The target is MopA, a bacterial molybdenum-pterin-binding protein, and the binder is a nanobody. Residues are numbered sequentially along each chain, not by an antibody scheme.

Target sequence: MDLQPQQVLRLRIPLEDFIAMGPGKATLLEAILETGSISAAGRRLGMSYRKAWQLVDQMNHCFTSPVVTAMTGGVGGGGARVTELGLEALRQYRALETRAWEAIQPGLGAFSRLLQQP

Starting nanobody: QVQLQESGGGLVQPGGSLRLSCAASGRISSSYEMSWFRQAPGKEREFVAVALRSFGSTFYADSVQGRFTVSRDDAKNTVYLQMNSLKPEDTAVYYCAISRLTDDGEEILYWGQGTQVTVSS

Folding the sequences together gives this model.
């Protein structure tokens, strides 16, 4: 079975009424790493700048320090950087996702036998 | 249950100003945001502005950037929209909304009843 974790698992780490980390936020952090910009990351992921920025704000609220900061040079700024904490959060999240996937993968075959066949 | 009440709409000349208020009854989760939308005659409802609860950051639709200012008073569960340099194109029913943005997308949980803003010469 060639399923990927993201096709099956929606692992979410809650904090109070927020989702501190989840598949969408992890992917957004990766896109910010790759593009250096919240705006560009949002465009790559098909979300508006406002929504991408709100997700970043939520994460920065949930963690002990910001996971994304502005890259400011004063002049024309607007870039963004994933912080050291943000990178560690992303690493730990992906590790948790992998462990969860490994734990459930053997059972997916049995469950699939209950499903309607094409 | 949360109820939203907008106020402050009215008739104003081009170039004029209005200040809208929206008060929410009941407790609002810290993960929810209060925002402004509007619907012009014959058009779909569109986003106008939001003041993010936890960080003080603000966002505006391009059409109102630089003319409108959104703010909030968390102690009163109230959001405000100061509208300056009003244009006939700003004529619409203005709605307050409470939404939740999660990893899975945005959901509008509650809409206000709306307040009419008319800009005409």
């Amino acid at each position: 079975m060639d399923l990927q974790p993201q096709q099956v698992l929606r692992l979410r780490i809650p904090l109070e009424d927020f989702i501190a980390m989840g598949p969408g936020k992890a992917t957004l952090l990766e896109a910010i790493l790759e593009t250096g910009s919240i705006s560009a990351a949002g465009r790559r992921l098909g979300m508006s700048y406002r929504k991408a920025w709100q997700l970043v704000d939520q994460m920065n609220h949930c963690f002990t320090s910001p996971v994304v900061t502005a890259m400011t040079g004063g002049v024309g700024g607007g870039g963004a950087r994933v912080t050291e904490l943000g990178l560690e959060a992303l690493r730990q999240y992906r590790a948790l996702e992998t462990r969860a996937w490994e734990a459930i993968q053997p059972g997916l075959g049995a469950f699939s036998r209950l499903l309607q066949q094409p | 249950q949360v109820q939203l009440q907008e106020s402050g709409g009215g008739l104003v000349q081009p170039g004029g100003s209005l200040r809208l208020s929206c008060a929410a009854s009941g407790r609002i989760s810290s993960s929810y945001e209060m925002s402004w939308f509007r619907q012009a005659p014959g058009k779909e409802r569109e986003f106008v502005a939001v003041a993010l609860r936890s960080f003080g950051s603000t966002f505006y639709a391009d059409s109102v950037q630089g003319r409108f200012t959104v703010s909030r008073d968390d102690a009163k569960n109230t959001v405000y929209l100061q509208m300056n340099s009003l244009k006939p194109e700003d004529t619409a029913v203005y709605y307050c909304a409470i939404s939740r943005l999660t990893d899975d997308g945005e959901e509008i949980l509650y809409w206000g009843q709306g307040t009419q803003v008319t800009v005409s010469s």

The nanobody sits mainly against a helical stretch of MopA. In its CDR2 loop, Leu52, Phe55 and Phe59 cover the target surface from Tyr49 to Asn60, while CDR1 meets target Asp17 and Phe18. In CDR3, Leu101 rests against the same helix and Glu106 forms a salt bridge with target Arg50.

All structures and outcomes here are computed predictions, with no experiment behind them. Each variant is made from, and compared with, the best design so far, called the template. Edits are always to the binder.

What happens with methionine in place of Leu101, which lies against target Lys51, Gln54 and Leu55 and hydrogen-bonds through its backbone to target Gln58?

Result: The variant scores above the starting design and becomes the template. Methionine keeps those contacts and adds a backbone hydrogen bond to target Lys25. The nanobody shifts, with CDR1 trading contacts at target Asp17 for bonds to target His61 and Gln54. The flexible, unbranched side chain may allow a better seating.

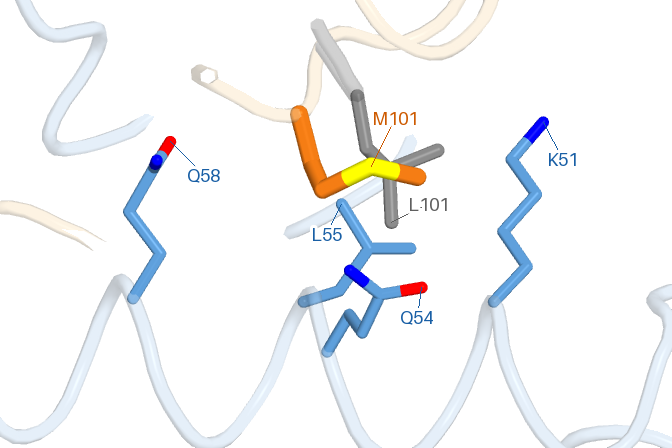
Methionine in place of Leu101 near target Lys51, Gln54, Leu55 and Gln58, with the old side chain gray, the new one orange and target residues blue. The close-ups each come from a single predicted structure, whose polar contacts are dashed; only those that persist from model to model count as bonds in the text.

How does the binder fare with aspartate in place of Ser31, alanine in place of Ser54, proline in place of Ser57 and asparagine in place of Gly105? On the target, the first serine touches Phe18 and His61, the second bonds to Asp57 and Asn60, the third meets Trp53, and the glycine grazes Lys51.

Result: It scores far below the template, with no reliable placement on MopA. Lost serine hydrogen bonds or a proline-distorted CDR2 could be responsible, but the edits cannot be separated.

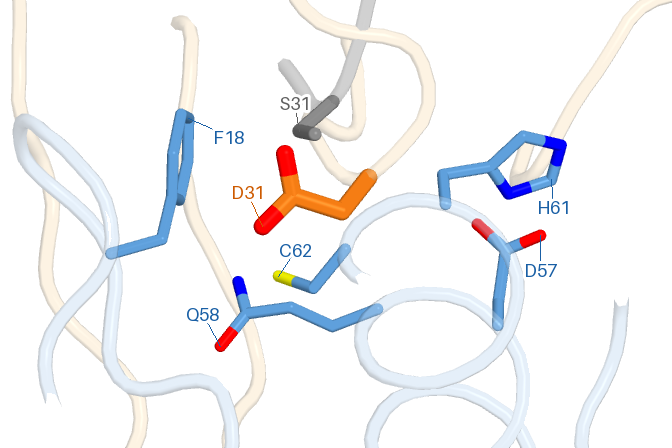
Aspartate in place of Ser31, overlaid on the template's pose near target Phe18, Gln58 and His61.

What about methionine in place of Leu52, aspartate in place of Arg100, serine in place of Met101 and glutamine in place of Glu107? The leucine touches target Trp53, Gln54 and Asp57, and the arginine target Asp17, Phe18 and Ile19. Binder Met101 lies along the helix, while the glutamate has no regular partner.

Result: These edits are expected to hurt greatly, and the binding position becomes uncertain. Plausibly, serine gives up nonpolar contact and the new aspartate is repelled by target Asp17.

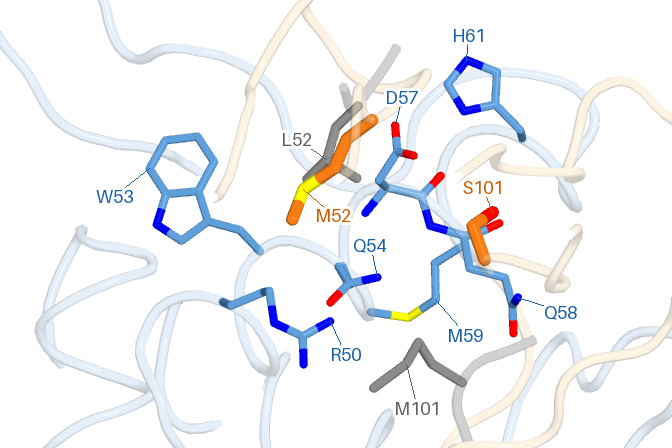
Methionine in place of Leu52 and serine in place of Met101, overlaid on the template's pose near target Trp53, Gln54, Asp57 and Gln58.

Does tyrosine in place of Leu52 suit the surface that leucine covers, formed by target Trp53, Gln54 and Asp57?

Result: This single edit scores far below the template and leaves no dependable pose. The site probably lacks room for a large ring with a polar tip.

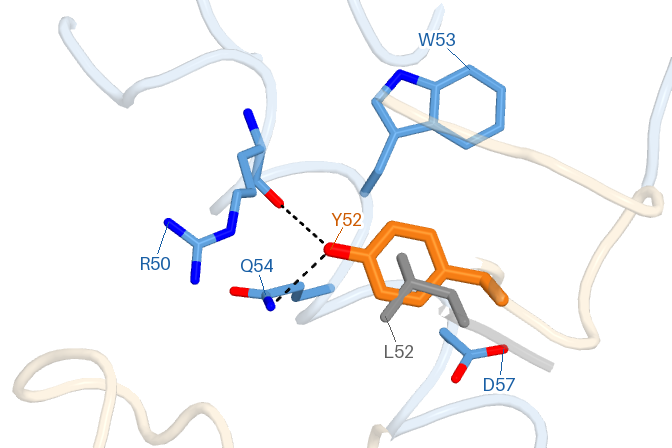
Tyrosine in place of Leu52, beside target Arg50, Trp53, Gln54 and Asp57.

What follows from asparagine in place of Arg100, which bonds to the backbone of target Asp17 and leans on target Phe18 and Ile19?

Result: The edit is expected to hurt. Asparagine makes no lasting contact, and the nanobody shifts, returning CDR1 to target Asp17 at the cost of bonds to target His61 and Gln54. The side chain seems too short to span the gap.

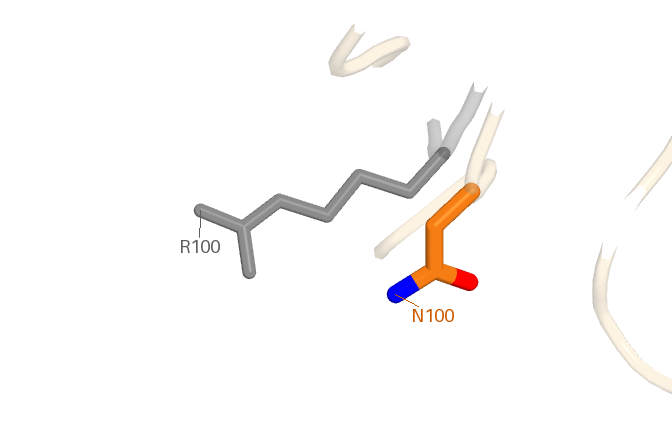
Asparagine in place of Arg100, with the template overlaid on the new pose and no target residue near enough to draw.

What is the effect of asparagine in place of Ser29, threonine in place of Val50, alanine in place of Arg53 and glycine in place of Arg100? In order, the old residues bond to target Glu16, brush target Arg50 and Gln54, contact target Asp57 and His61, and reach target Asp17 through Ile19.

Result: The variant scores far below the template and cannot be placed with confidence. Losing the long side chain at position 100 likely contributes, since shortening it alone is already unfavorable.

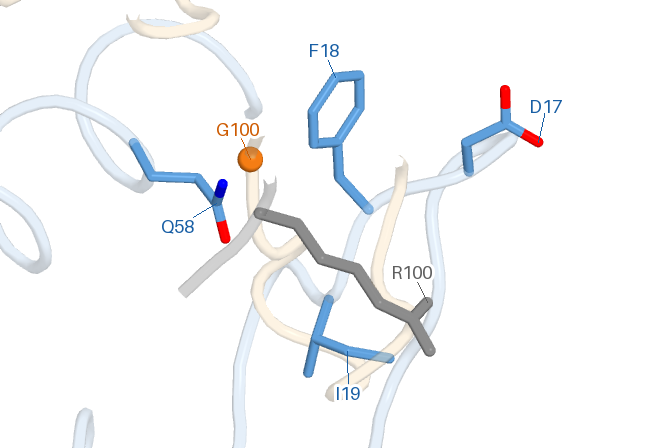
Glycine in place of Arg100, overlaid on the template's pose near target Asp17, Phe18, Ile19 and Gln58.

How about serine in place of Leu52, proline in place of Arg53, asparagine in place of Phe59 and valine in place of Leu109? The first three line the target helix between Tyr49 and His61, and the last touches target Asp17 and Phe18.

Result: Together they are expected to hurt badly, and no clear pose emerges. Small polar groups replace two hydrophobic neighbors of target Trp53, which may dismantle a central patch.

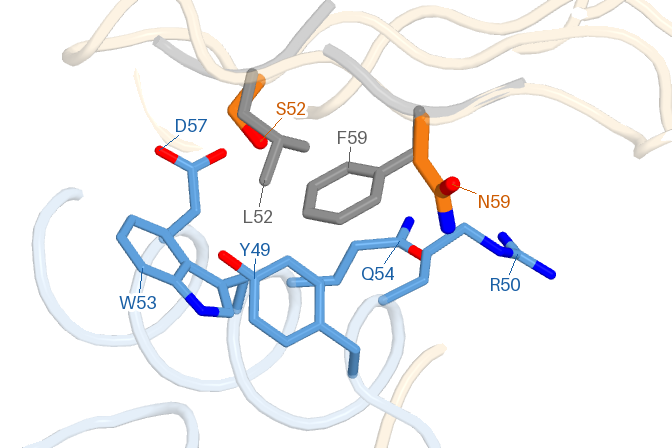
Serine in place of Leu52 and asparagine in place of Phe59, overlaid on the template's pose near target Tyr49, Arg50, Trp53 and Asp57.

What comes of glutamine in place of Glu33, which hydrogen-bonds to target Gln54 and lies near target Asp57?

Result: This edit is expected to help, and it joins the template. Glutamine bonds to target Asp57 and to both the side chain and backbone of target Gln54. The likely reason is that a neutral amide turns repulsion between two acids into a hydrogen bond.

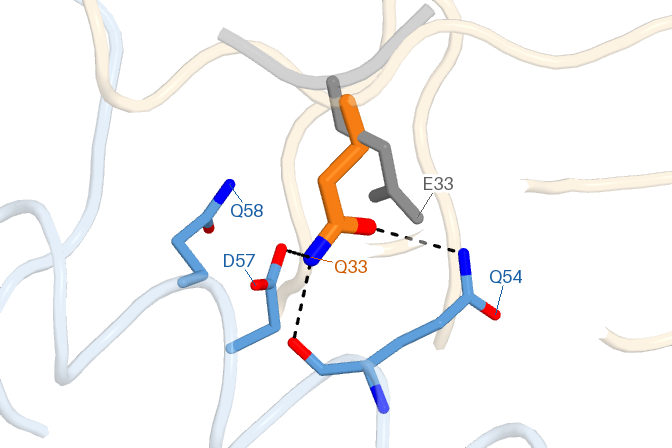
Glutamine in place of Glu33, with target Gln54, Asp57 and Gln58.

How does lysine in place of Arg100 compare, where arginine now contacts target Phe18 and the backbone of target Asp17?

Result: Lysine scores below the template. It keeps the charge and both contacts, so these do not explain the drop. The cost may be indirect, as binder Gln33 loses its hold on target Gln54.

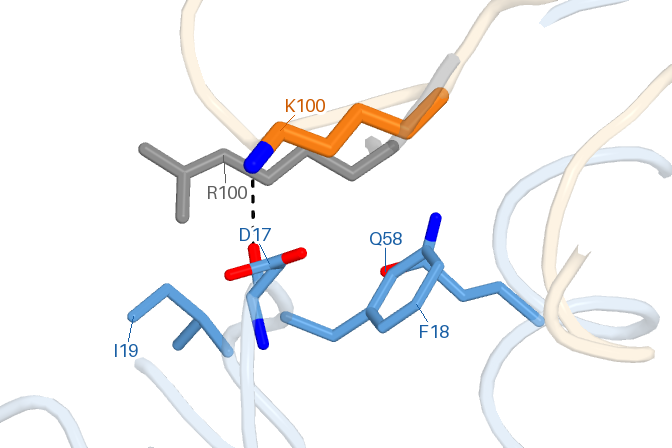
Lysine in place of Arg100, with target Asp17, Phe18, Ile19 and Gln58.

What does asparagine in place of Ser30 do, where serine lightly touches target His61?

Result: The variant scores about level with the template, which is kept. Asparagine makes the same glancing contact.

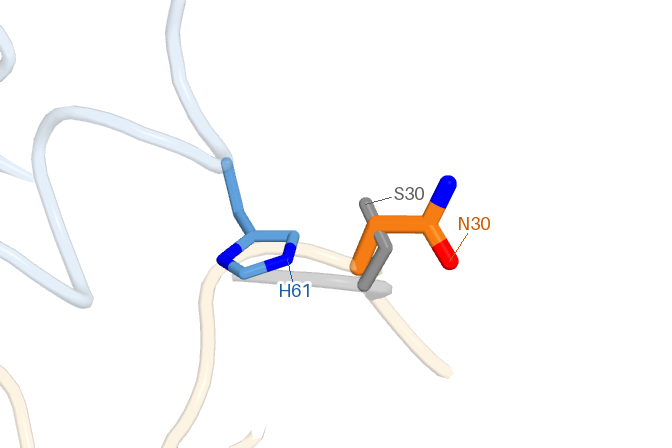
Asparagine in place of Ser30, next to target His61.

What if asparagine in place of Ser30 and lysine in place of Arg100 come with alanine in place of Ser31 and methionine in place of Asp103? Binder Ser31 contacts target Phe18, Gln58 and His61. The aspartate forms a salt bridge with target Arg10 and also meets target Pro23, Gly24 and Lys51.

Result: The combination scores above the template, and all four edits carry forward. Binder Met103 gives up the salt bridge to lie against target Gly24, Met47 and Leu55, while binder Asn30 and Ala31 both rest on target His61. Since the first two edits bring no gain singly, the new hydrophobic contact is a plausible cause, though no variant isolates it.

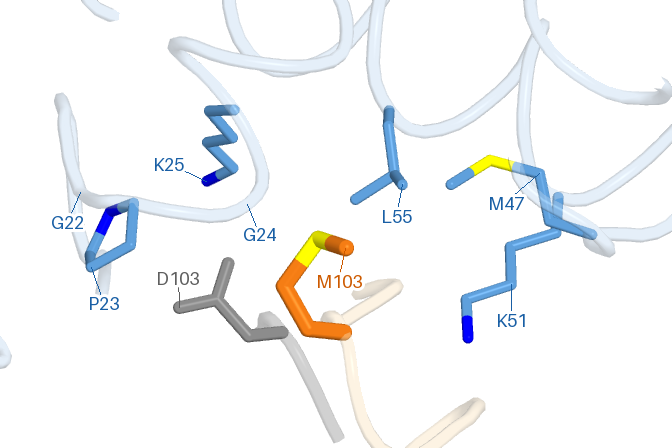
Methionine in place of Asp103, among target Gly24, Met47, Lys51 and Leu55.

Where do histidine in place of Gln33, leucine in place of Arg53, leucine in place of Phe55 and valine in place of Leu109 leave the design? The glutamine bonds to target Asp57, and the arginine meets target Asp57 and His61. The phenylalanine covers target Ile38, Trp53, Val56 and Val68 through Ala70, while binder Leu109 now has no steady partner.

Result: The set is expected to help and becomes the template. Binder His33 bonds to both Gln54 and Asp57 of MopA. Binder Leu55 retains target Ile38, Trp53 and Val56 and adds a backbone bond to target Asp57, whereas binder Leu53 and Val109 make little or no contact. Regaining target Gln54 may matter, but the credit belongs to the group.

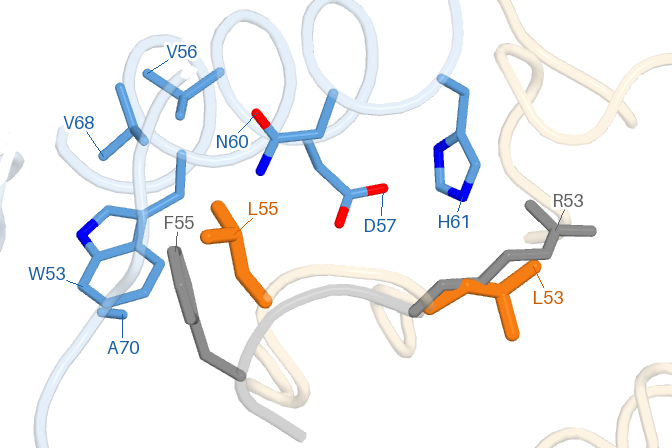
Leucine in place of both Phe55 and Arg53, near target Trp53, Val56, Asp57 and His61.

What happens with valine in place of Leu52, proline in place of Ser54, valine in place of Leu55 and tyrosine in place of Ser99? Both leucines touch target Trp53 and Asp57. The first serine bonds to target Asp57 and Asn60, and the second skims target Gln54.

Result: The variant falls far below the template, without a trustworthy pose. Shorter valines may loosen the packing, and proline has neither serine's hydroxyl nor its backbone hydrogen-bond donor.

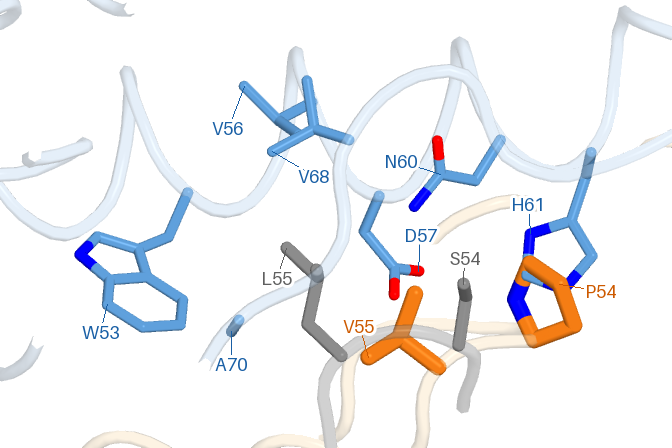
Valine in place of Leu55 and proline in place of Ser54, overlaid on the template's pose near target Trp53, Val56, Asp57 and Asn60.

How does threonine in place of Ala31 fare against target Phe18, which the alanine touches?

Result: Threonine is expected to hurt. It still meets target Phe18, but binder Ser29 loses contact with that ring, suggesting that a branched side chain crowds this part of CDR1.

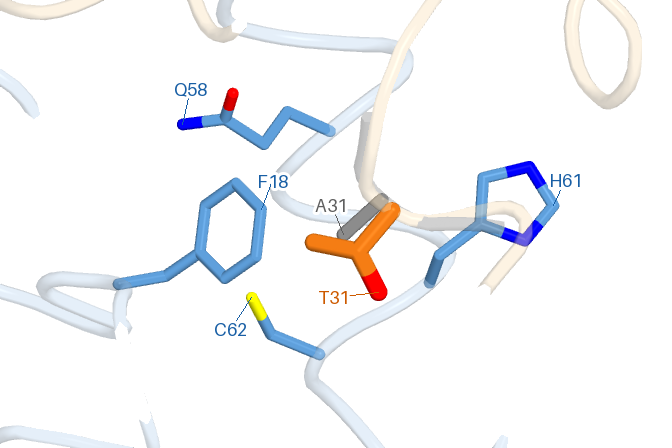
Threonine in place of Ala31, with target Phe18, Gln58, His61 and Cys62.

What about leucine in place of Phe59, isoleucine in place of Thr102, alanine in place of Gly105 and threonine in place of Glu106? The phenylalanine lies against target Tyr49, Arg50 and Trp53, the middle two graze target Lys51, and the glutamate pairs with target Arg50.

Result: This variant scores far below the template, and its placement is unresolved. Removing both an aromatic neighbor and a salt bridge from target Arg50 is a reasonable suspect.

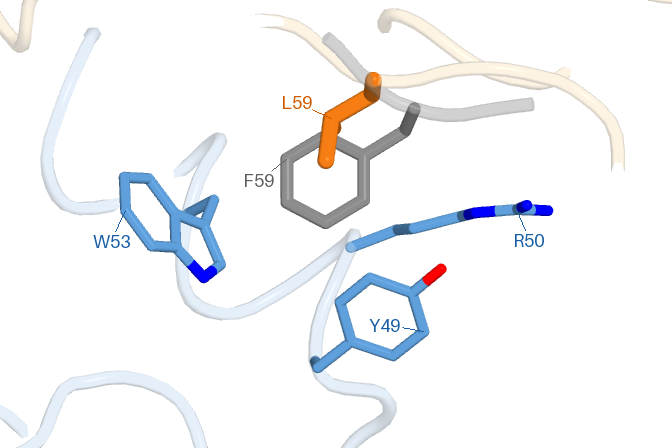
Leucine in place of Phe59, with target Tyr49, Arg50 and Trp53.

Does aspartate in place of Met101 suit the spot where methionine touches target Lys51, Gln54 and Leu55?

Result: The edit is expected to hurt severely. Aspartate hydrogen-bonds to target Gln54 but loses target Lys51 and Leu55. Despite the nearby positive charge, the site appears to prefer a long nonpolar side chain.

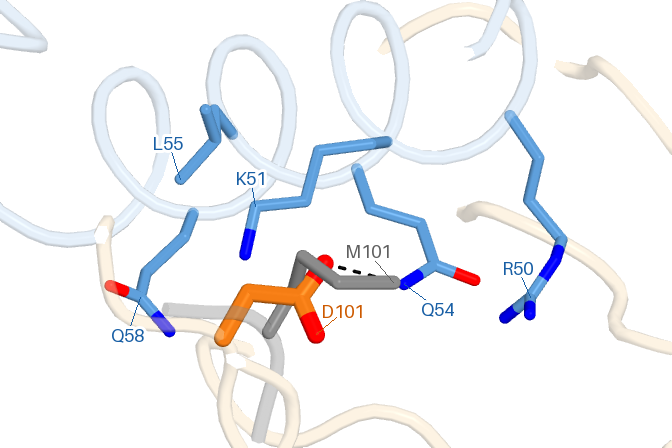
Aspartate in place of Met101, with target Lys51, Gln54, Leu55 and Gln58.

What comes of glutamine in place of Asn30, leucine in place of Phe59, alanine in place of Thr102 and asparagine in place of Gly105? The first old residue touches target His61, the second target Tyr49, Arg50 and Trp53, and the others brush target Lys51.

Result: The design scores far below the template. All four positions keep their partners and only binder Ser29 slips off target Phe18, so the contacts explain little. Leucine may be a poor substitute for the flat ring, but it is never tried alone.

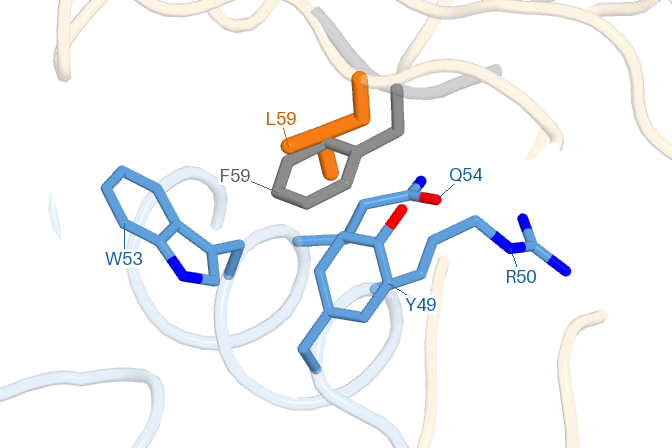
Leucine in place of Phe59, beside target Tyr49, Arg50, Trp53 and Gln54.

What is the effect of phenylalanine in place of Leu53, which lightly contacts target Asp57 and His61?

Result: The edit is expected to make little difference and is not kept. Phenylalanine rests on target His61 and makes a backbone bond to target Asp57. Contacts lost elsewhere, at target Phe18 and Ile38, may cancel the gain.

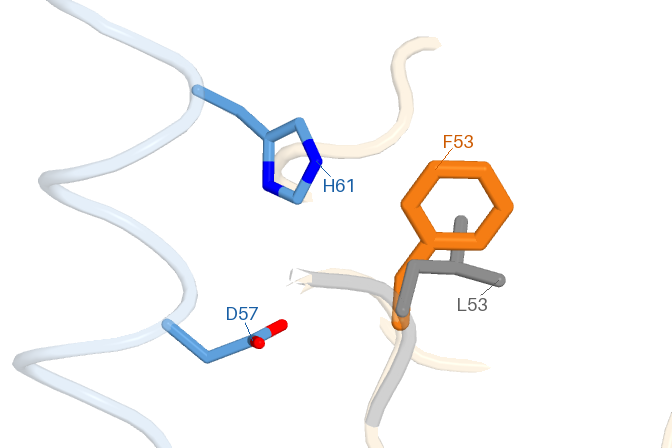
Phenylalanine in place of Leu53, with target Asp57 and His61.

How does the binder respond to aspartate in place of Ser29, asparagine in place of Ala31, alanine in place of Leu52 and aspartate in place of Met103? The first two touch target Phe18, the leucine target Trp53 and Asp57, and the methionine target Gly24, Lys51 and Leu55.

Result: It scores far below the template, with no convincing pose. Stripping nonpolar contact from several patches at once is the likely cause.

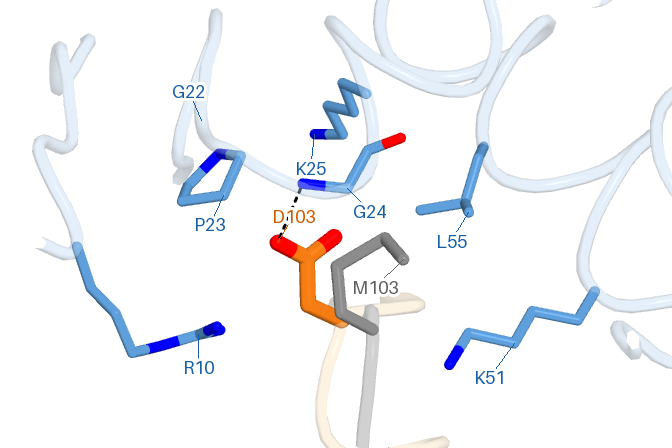
Aspartate in place of Met103, overlaid on the template's pose near target Arg10, Gly24, Lys51 and Leu55.

The best design overall is the standing template, which carries Asn30, Ala31, His33, Leu53, Leu55, Lys100, Met101, Met103 and Val109. It scores far above the starting nanobody, and its interface is predicted with confidence.

Final nanobody: QVQLQESGGGLVQPGGSLRLSCAASGRISNAYHMSWFRQAPGKEREFVAVALLSLGSTFYADSVQGRFTVSRDDAKNTVYLQMNSLKPEDTAVYYCAISKMTMDGEEIVYWGQGTQVTVSS

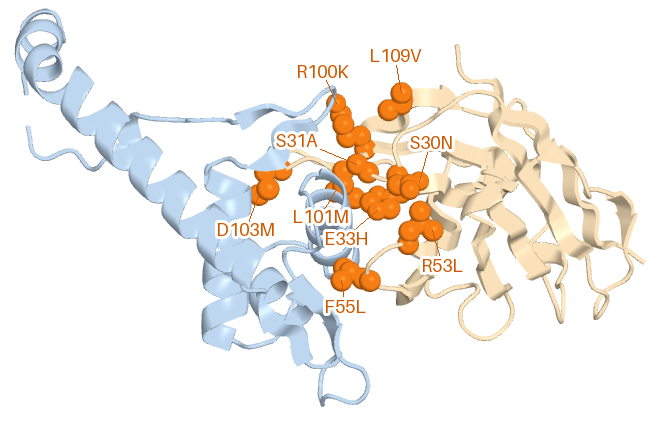
The whole final complex, with MopA pale blue, the nanobody pale orange and side chains that differ from the start as orange spheres.

Against MopA, the predictions favor hydrophobic cover along the helix. Binder Leu52, Leu55 and Phe59 surround target Trp53, while methionines at binder positions 101 and 103 reach target Leu55. Single edits support leucine at 52 and methionine at 101; the evidence for the others comes from combinations.

Around this core, the predictions favor an uncharged hydrogen-bonding residue at binder position 33, facing target Gln54 and Asp57. Near target Phe18 they favor a small residue at binder position 31 and a long basic one at 100, where arginine outscores lysine in a direct comparison. The best design also keeps binder Ser54 bonded to target Asn60 and binder Glu106 paired with target Arg50, while binder positions 30 and 53 tolerate some change. The choices to avoid in the binder are an acid at 33 or 101, tyrosine at 52, threonine at 31, a short side chain at 100, and combinations that put proline into CDR2 or shrink Leu52 or Phe59.